Mutating a minibinder against a globin-sensor domain

The target is a globin-sensor domain-containing protein from a Methylobacteriaceae bacterium.

Target sequence: MTEIDEDLIEQDLARRLEQLIFDRLAQAYDQPAARRLARVGELVTLHGRMWQSLIRGDDVHGARLRQWLLQLVAQISVPVRIVWQADKTVLEELFAVVSERFRHSPQRLQAYCQSFERAARCLHDCESSPPPSSKRRPKPATPSLHANRLGSGGYAVQLLL

Starting binder sequence: MEDEELEEFERRLEARGDRMTEEEAIELLAILARAFIRRAESPGEAIEIQRRLRETLIELMQRPPPEFAAILKRAYRALEELERRRR

Structure prediction before any mutation:
Amino acid sequence: MTEIDEDLIEQDLARRLEQLIFDRLAQAYDQPAARRLARVGELVTLHGRMWQSLIRGDDVHGARLRQWLLQLVAQISVPVRIVWQADKTVLEELFAVVSERFRHSPQRLQAYCQSFERAARCLHDCESSPPPSSKRRPKPATPSLHANRLGSGGYAVQLLL
Amino acid sequence: MEDEELEEFERRLEARGDRMTEEEAIELLAILARAFIRRAESPGEAIEIQRRLRETLIELMQRPPPEFAAILKRAYRALEELERRRR
């Protein structure tokens, strides 16, 4: 495989992983408890951007988005277990995709496994620490397609008025 | 609960034995990963599962193929023990 071919495969994989993240989160939040709150799109957007940041290696931004997500779900009384169930679905799918794609390239698979472990540690650290003292109120991501430039899922599009 | 993926893992592990290739070992590791990640009850458990999976992958990359079945069996037992310690 040439270096150019590997770059094209990596770009395609990145798009696929990001699409899977938003699709799985949209599915995970399609539950009666979450649907009734009329903010499911905001949850999917914020949670999806969190995972995008973590996969891209931006742990600081990912952790901040996680804290906003947890604050939002507490604010609107969505059970935290739904957030964790959504995280498990994303982790399971991400691992399934990369292990299939890189079954011939164990060194690259190992690098992704390390990234997923790092992401899980970020999730754990956010649960184990109190939210940082906010000098201003958290601002969840607006579910507007124009404002957020989501690369993602049909549910984010559905929230565009 | 019935876990068809873990039953498949055990069948394939036994069928290949010391003839398992690196690709087949990685496929079995992926089956193990999906099963235990799905069952994890907290991010702390997920960290331990993923750390164990990464360590197992590194071991597969460093050891010769006749050791792959034993390496995967050890990983499976370690993950089962992690679940038993869950409270």

Every structure and every effect on binding described here is predicted by computation, not measured.

1. Mutating binder Ile58 to Asn leaves predicted binding about the same. The isoleucine, in the binder's third helix, rests against target Gln110, whereas the polar asparagine only grazes it. Close hydrophobic contact therefore seems to matter little here. The starting design remains the parent sequence, on which the next mutation is made.

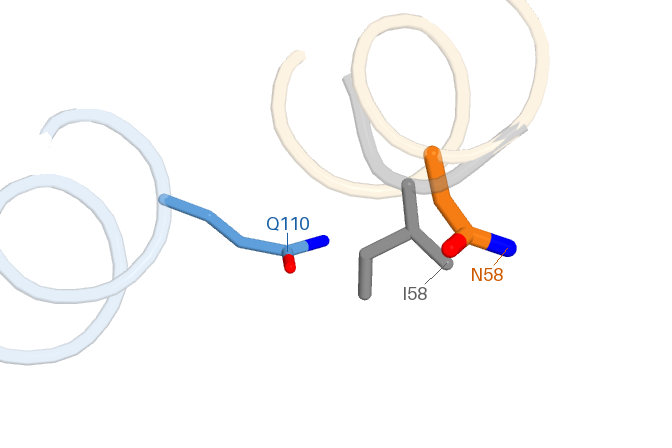
Binder Ile58 to Asn beside target Gln110, with the old side chain in gray, the new one in orange and the target in blue. These views use one predicted model apiece and draw its polar contacts as dashes; some don't hold up in repeat predictions, and the text doesn't count them.

2. With Arg54 to Gly, also in the third helix, the binder is predicted to bind much more weakly. The arginine lies against target Gln114 and forms a salt bridge with target Glu117, while glycine makes only a glancing contact with target Gln110. Losing the charge pair and the packing probably explains the result, and glycine's flexibility may also destabilize the helix. Arg54 stays.

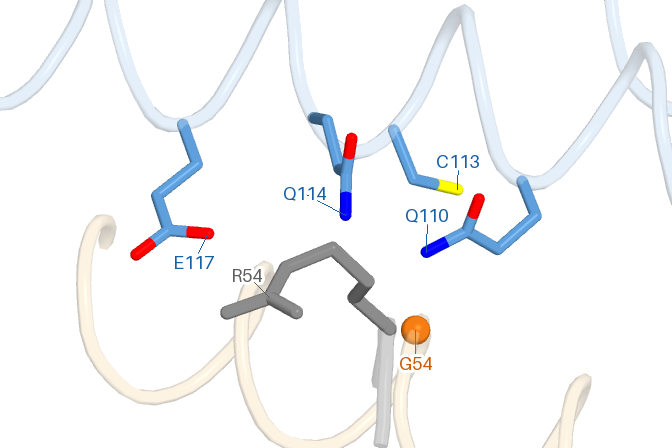
Binder Arg54 to Gly, with target Gln110, Cys113, Gln114 and Glu117.

3. Changing Glu23 to Arg in the binder's second helix gives a design predicted to bind far more weakly. The glutamate pairs with the charge of target Arg103 and hydrogen-bonds to target His104. The mutant cannot be placed reliably on the target, so there are no new contacts to interpret, and repulsion from Arg103 is only a conjecture. The mutation is dropped.

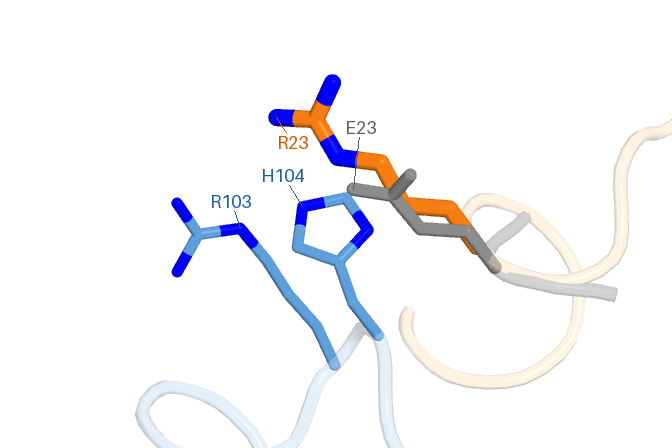
Binder Glu23 to Arg, with target Arg103 and His104.

4. The binder carrying Ile58 to Arg is predicted to bind more tightly. The contacts do not explain why, since arginine merely brushes target Gln110, against which isoleucine sits closely. A long, charged residue that favors helices may simply suit this position. Arg58 enters the parent sequence.

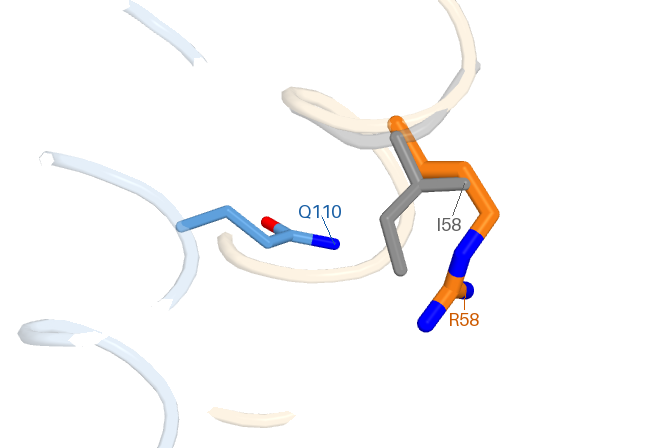
Binder Ile58 to Arg, next to target Gln110.

5. This step combines Ala30 to Asn, Ile37 to Leu and Leu53 to Tyr, and the resulting binder is predicted to bind more tightly. In the second helix, Asn30 settles against target Ser99, which alanine hardly reaches, and Leu37 meets target Phe95 where the parent's isoleucine meets target Leu91. In the third helix, Tyr53 reaches target Phe95 and Cys113, replacing a leucine with no lasting contact. Elsewhere, binder Arg34 gains target Phe95 and Ala96, and binder Ile26 trades target Arg103 for Pro106. Binder Ala46 leaves target Trp84, and binder Gln50 loses a hydrogen bond to the backbone of target Phe116. Fuller burial of the Phe95 ring is a plausible source of the gain, but no single mutation can be credited. All three are carried forward.

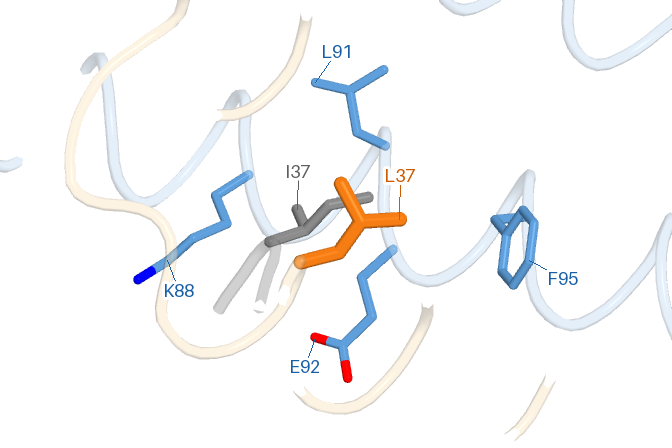
Binder Ile37 to Leu, with target Lys88, Leu91, Glu92 and Phe95.

6. Tighter binding is predicted for Gln50 to Ile, in the binder's third helix. The glutamine contacts target Glu117, and isoleucine keeps that contact while adding target Leu91, Cys113 and Phe116. These form a largely nonpolar patch, which probably suits a branched hydrocarbon better than an amide that needs hydrogen-bond partners. Binder Arg54 also gains a hydrogen bond to target Gln110. Ile50 joins the parent sequence.

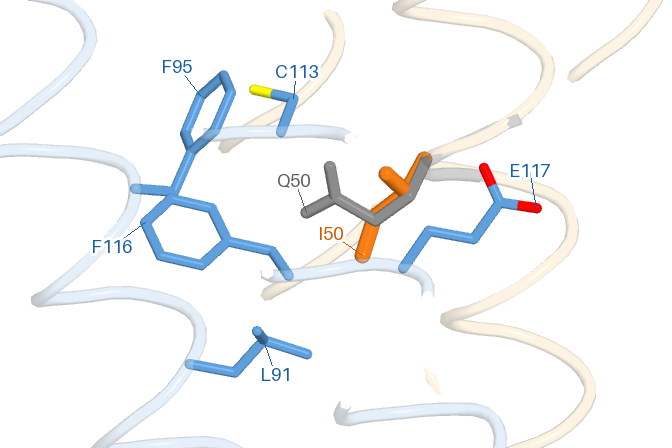
Binder Gln50 to Ile, among target Leu91, Phe95, Cys113, Phe116 and Glu117.

7. With Arg54 to Asn, the binder is predicted to bind more weakly. In the parent, arginine hydrogen-bonds to target Gln110, runs along Cys113 and Gln114, and pairs with Glu117. Asparagine still touches Cys113 and hydrogen-bonds to its backbone and to Glu117, but a short neutral side chain apparently cannot replace the reach and charge. The salt bridge from binder Arg34 to target Glu92 is also lost, as is the backbone hydrogen bond from binder Ala40 to target Trp84. The parent sequence is kept.

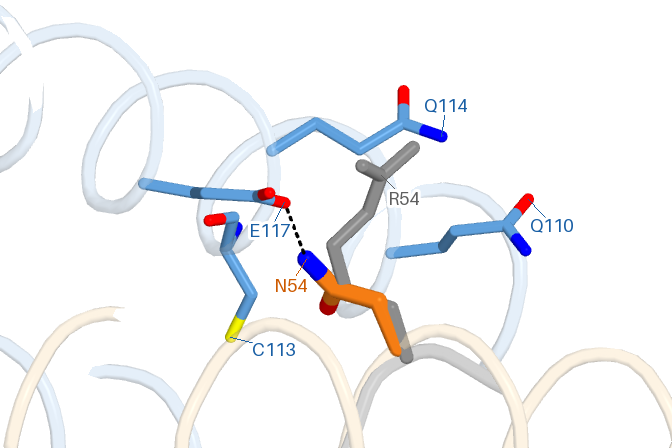
Binder Arg54 to Asn, with target Gln110, Cys113, Gln114 and Glu117.

8. Mutating binder Arg54 to Phe is predicted to weaken binding greatly. The ring lies against target Gln110 and Gln114 but preserves neither the hydrogen bonds to Gln110 nor the salt bridge to Glu117. Binder Met61 moves from target Gln107 to Gln110, and binder Arg34 again parts from target Glu92. Since asparagine costs less, polar interactions seem to count for more than bulk at position 54. The mutation is discarded.

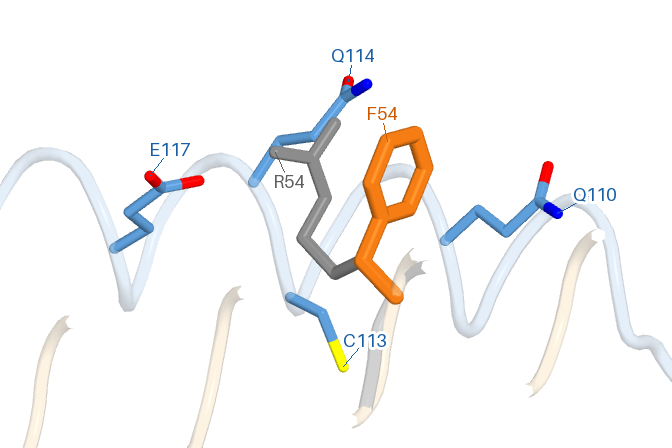
Binder Arg54 to Phe, with target Gln110, Cys113, Gln114 and Glu117.

9. Predicted binding is essentially unchanged by Glu23 to Lys in the binder. Lysine still touches target His104, but gives up the hydrogen bond and puts a positive charge near target Arg103 in place of the salt bridge. That bridge thus appears dispensable, and charge repulsion alone cannot explain the arginine result in step 3. The parent sequence keeps Glu23.

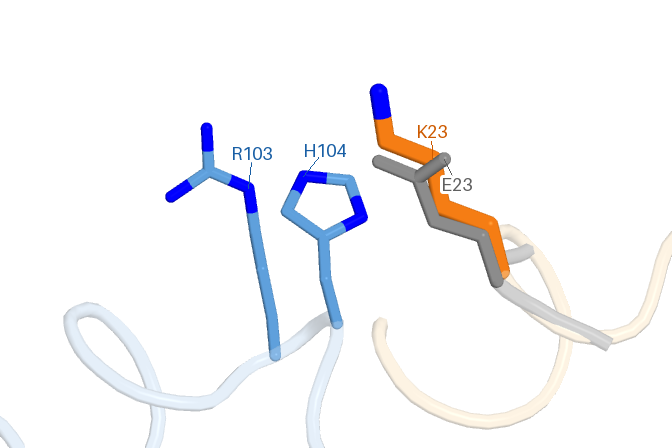
Binder Glu23 to Lys, beside target Arg103 and His104.

10. Shortening binder Ile50 to Ala yields a design predicted to bind more weakly. Alanine retains target Phe116 and Glu117 but no longer reaches Leu91 or Cys113. Binder Leu37 picks up target Leu91, Glu92 and Phe116, while binder Arg34 loses target Ala96 and its salt bridge with Glu92. The rearrangement apparently fails to compensate, which supports the idea that position 50 needs enough bulk to fill the nonpolar patch. Ile50 is retained.

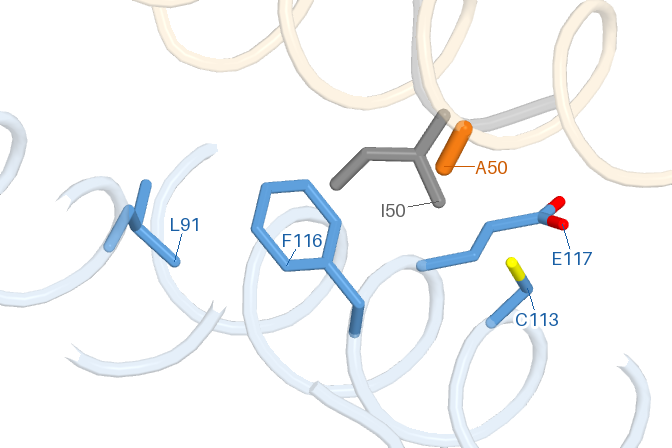
Binder Ile50 to Ala, with target Leu91, Cys113, Phe116 and Glu117.

11. The binder with Asn30 to Lys is predicted to bind much more weakly. Lysine keeps the asparagine's contact with target Ser99 and adds a salt bridge to target Glu100, but binder Glu27 now lies close to that same negative charge. This repulsion, with the cost of stripping water from charged groups, may outweigh the new pair, although the contacts do not clearly account for so large a loss. Asn30 stays.

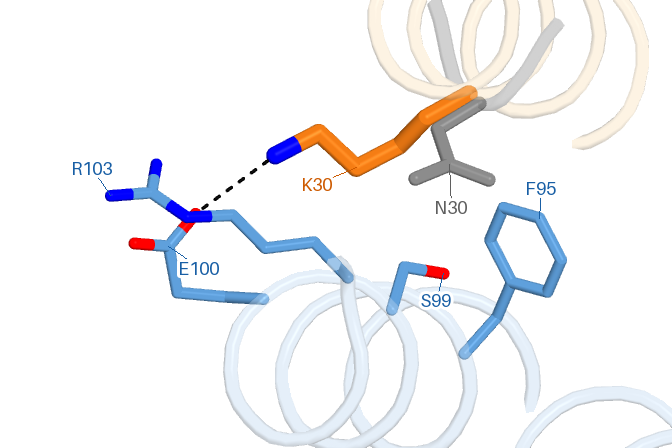
Binder Asn30 to Lys, with target Phe95, Ser99, Glu100 and Arg103.

12. Ile26 to Leu, in the binder's second helix, makes little difference to predicted binding. Isoleucine sits against target Pro106, whereas leucine only skims target Arg103. Binder Glu23 also loses its hold on target His104, and binder Asn30 leaves target Ser99. This end of the interface seems to tolerate some loosening, but the mutation is not adopted.

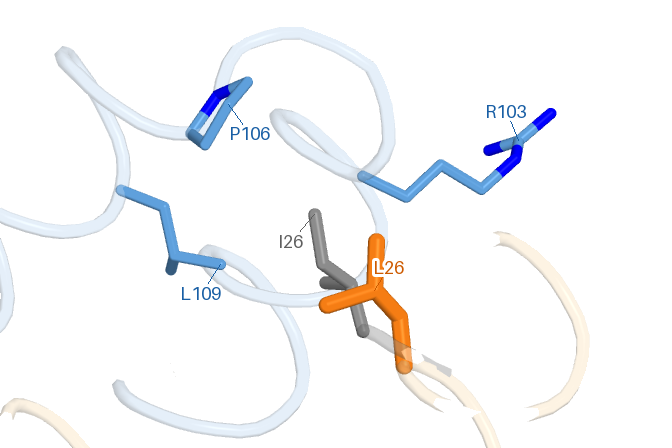
Binder Ile26 to Leu, with target Arg103, Pro106 and Leu109.

13. Together, Glu23 to Ile, Ala33 to Lys and Arg54 to Lys give a binder predicted to bind far more weakly. It shifts on the target, and none of the new residues holds a stable contact. Position 23 loses target Arg103 and His104, position 33 loses target Phe95, and position 54 loses its partners from target Gln110 to Glu117. Binder Asn30 and Arg34 also separate from target Ser99 and Glu92, respectively. A long, charged lysine may fit poorly where alanine meets an aromatic ring, but the three effects cannot be separated. None of the mutations is kept.

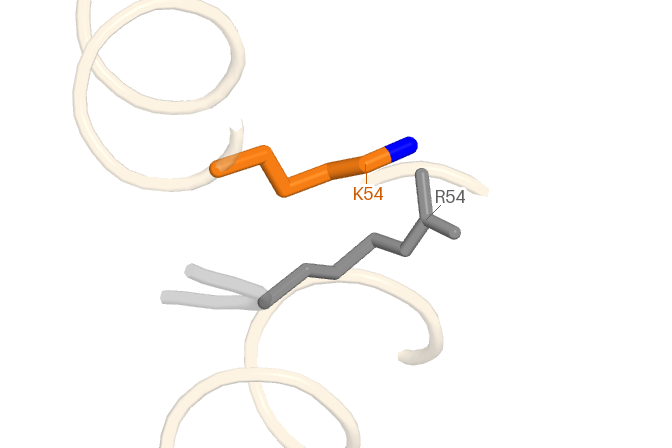
Binder Arg54 to Lys, with the old binder laid onto the new pose and no target residue near enough to be drawn.

14. With Glu23 to Asp, the binder is predicted to bind about as tightly as the parent. The shorter acid still touches and hydrogen-bonds to target His104 but lacks the salt bridge to target Arg103, again suggesting that this bridge contributes little. The parent sequence is unchanged.

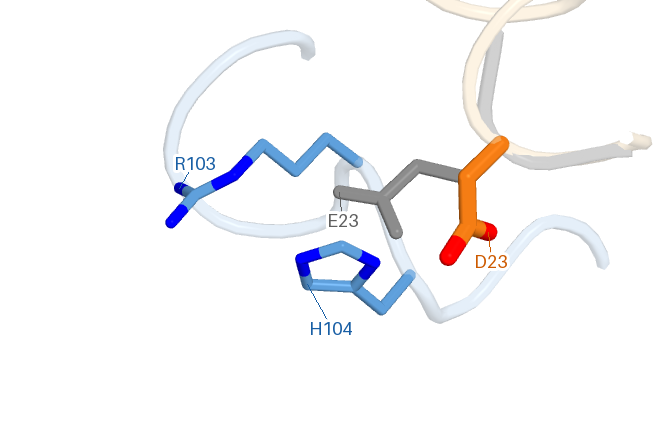
Binder Glu23 to Asp, with target Arg103 and His104.

15. Much weaker binding is predicted when the binder takes Asn30 to Val, Ala40 to Trp and Pro43 to Tyr at once. In the parent, the backbone of loop residue Ala40 hydrogen-bonds to target Trp84 and Lys88, and Pro43, early in the third helix, nestles among target Trp84, Leu123, His124 and Glu127. The mutant sits differently, with neither aromatic residue in steady contact, and Val30 grazes target Phe95 instead of meeting Ser99. Binder Arg34 and Arg38 both lose packing against target Glu92. The large rings may overcrowd a closely fitted turn, though the valine could share responsibility. All three are discarded.

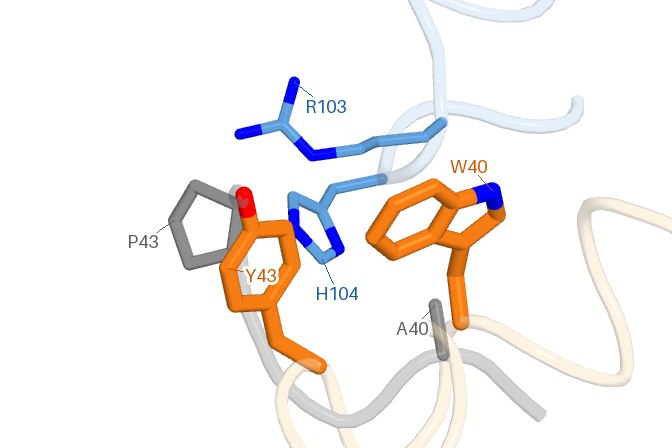
Binder Pro43 to Tyr and Ala40 to Trp, with the old binder laid onto the new pose and target Arg103 and His104 drawn.

16. A binder combining Asn30 to Trp, Arg51 to His and Met61 to Glu is predicted to bind far more weakly. Trp30 extends beyond target Ser99 to Phe95 and Ala96, while binder Ala33 loses Phe95 and binder Arg34 loses its bridge to target Glu92, perhaps through crowding. In the third helix, His51 replaces a salt bridge to target Glu117 with a hydrogen bond, though it also removes a like-charge approach to target Arg121. Glu61 keeps target Pro106 but loses Gln107. New contacts from binder Leu37 to target Glu92 and from binder Ile50 to target Phe95 apparently do not compensate. The loss cannot be assigned to one mutation, and the parent sequence stands.

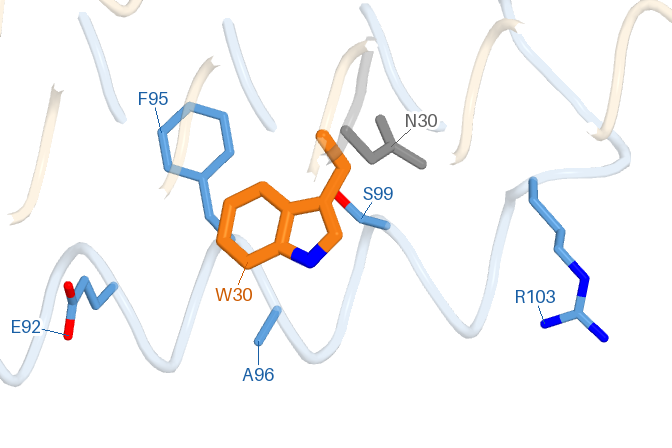
Binder Asn30 to Trp, with target Glu92, Phe95, Ala96, Ser99 and Arg103.

The best design overall comes from step 6 and carries Ala30 to Asn, Ile37 to Leu, Gln50 to Ile, Leu53 to Tyr and Ile58 to Arg. It is predicted to bind far more tightly than the starting binder, and its interface is modelled with confidence.

Final binder sequence: MEDEELEEFERRLEARGDRMTEEEAIELLNILARAFLRRAESPGEAIEIIRRYRETLRELMQRPPPEFAAILKRAYRALEELERRRR

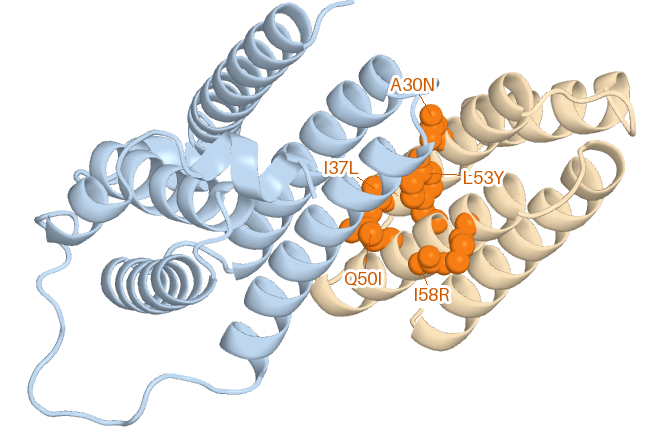
The whole final complex, with the target in pale blue, the binder in pale orange and the side chains that differ from the start as orange spheres.

The predictions favor a binder that covers the target's nonpolar surface at Leu91, Phe95, Cys113 and Phe116 and makes polar contacts around it. The clearest preferences are for a substantial hydrophobic side chain such as isoleucine at binder position 50, and for arginine at 54, where it spans target Gln110 to Glu117. Binder Asn30, Leu37 and Tyr53 are favored as a group, the last two joining Ala33 around target Phe95. Arginine is also favored at binder position 58, for reasons the contacts do not reveal. The salt bridge from binder Arg34 to target Glu92 disappears in many designs predicted to bind more weakly, so it looks worth preserving, although it is never tested alone.

The predictions disfavor glycine, asparagine or phenylalanine at binder position 54, alanine at 50, lysine at 30 and arginine at 23. Position 23 nevertheless accepts aspartate or lysine, and position 26 accepts leucine. On the less certain evidence of combined mutations, the predictions also favor keeping binder Ala33, Ala40 and Pro43 compact, retaining Arg51 and Met61, and avoiding a bulky ring at position 30.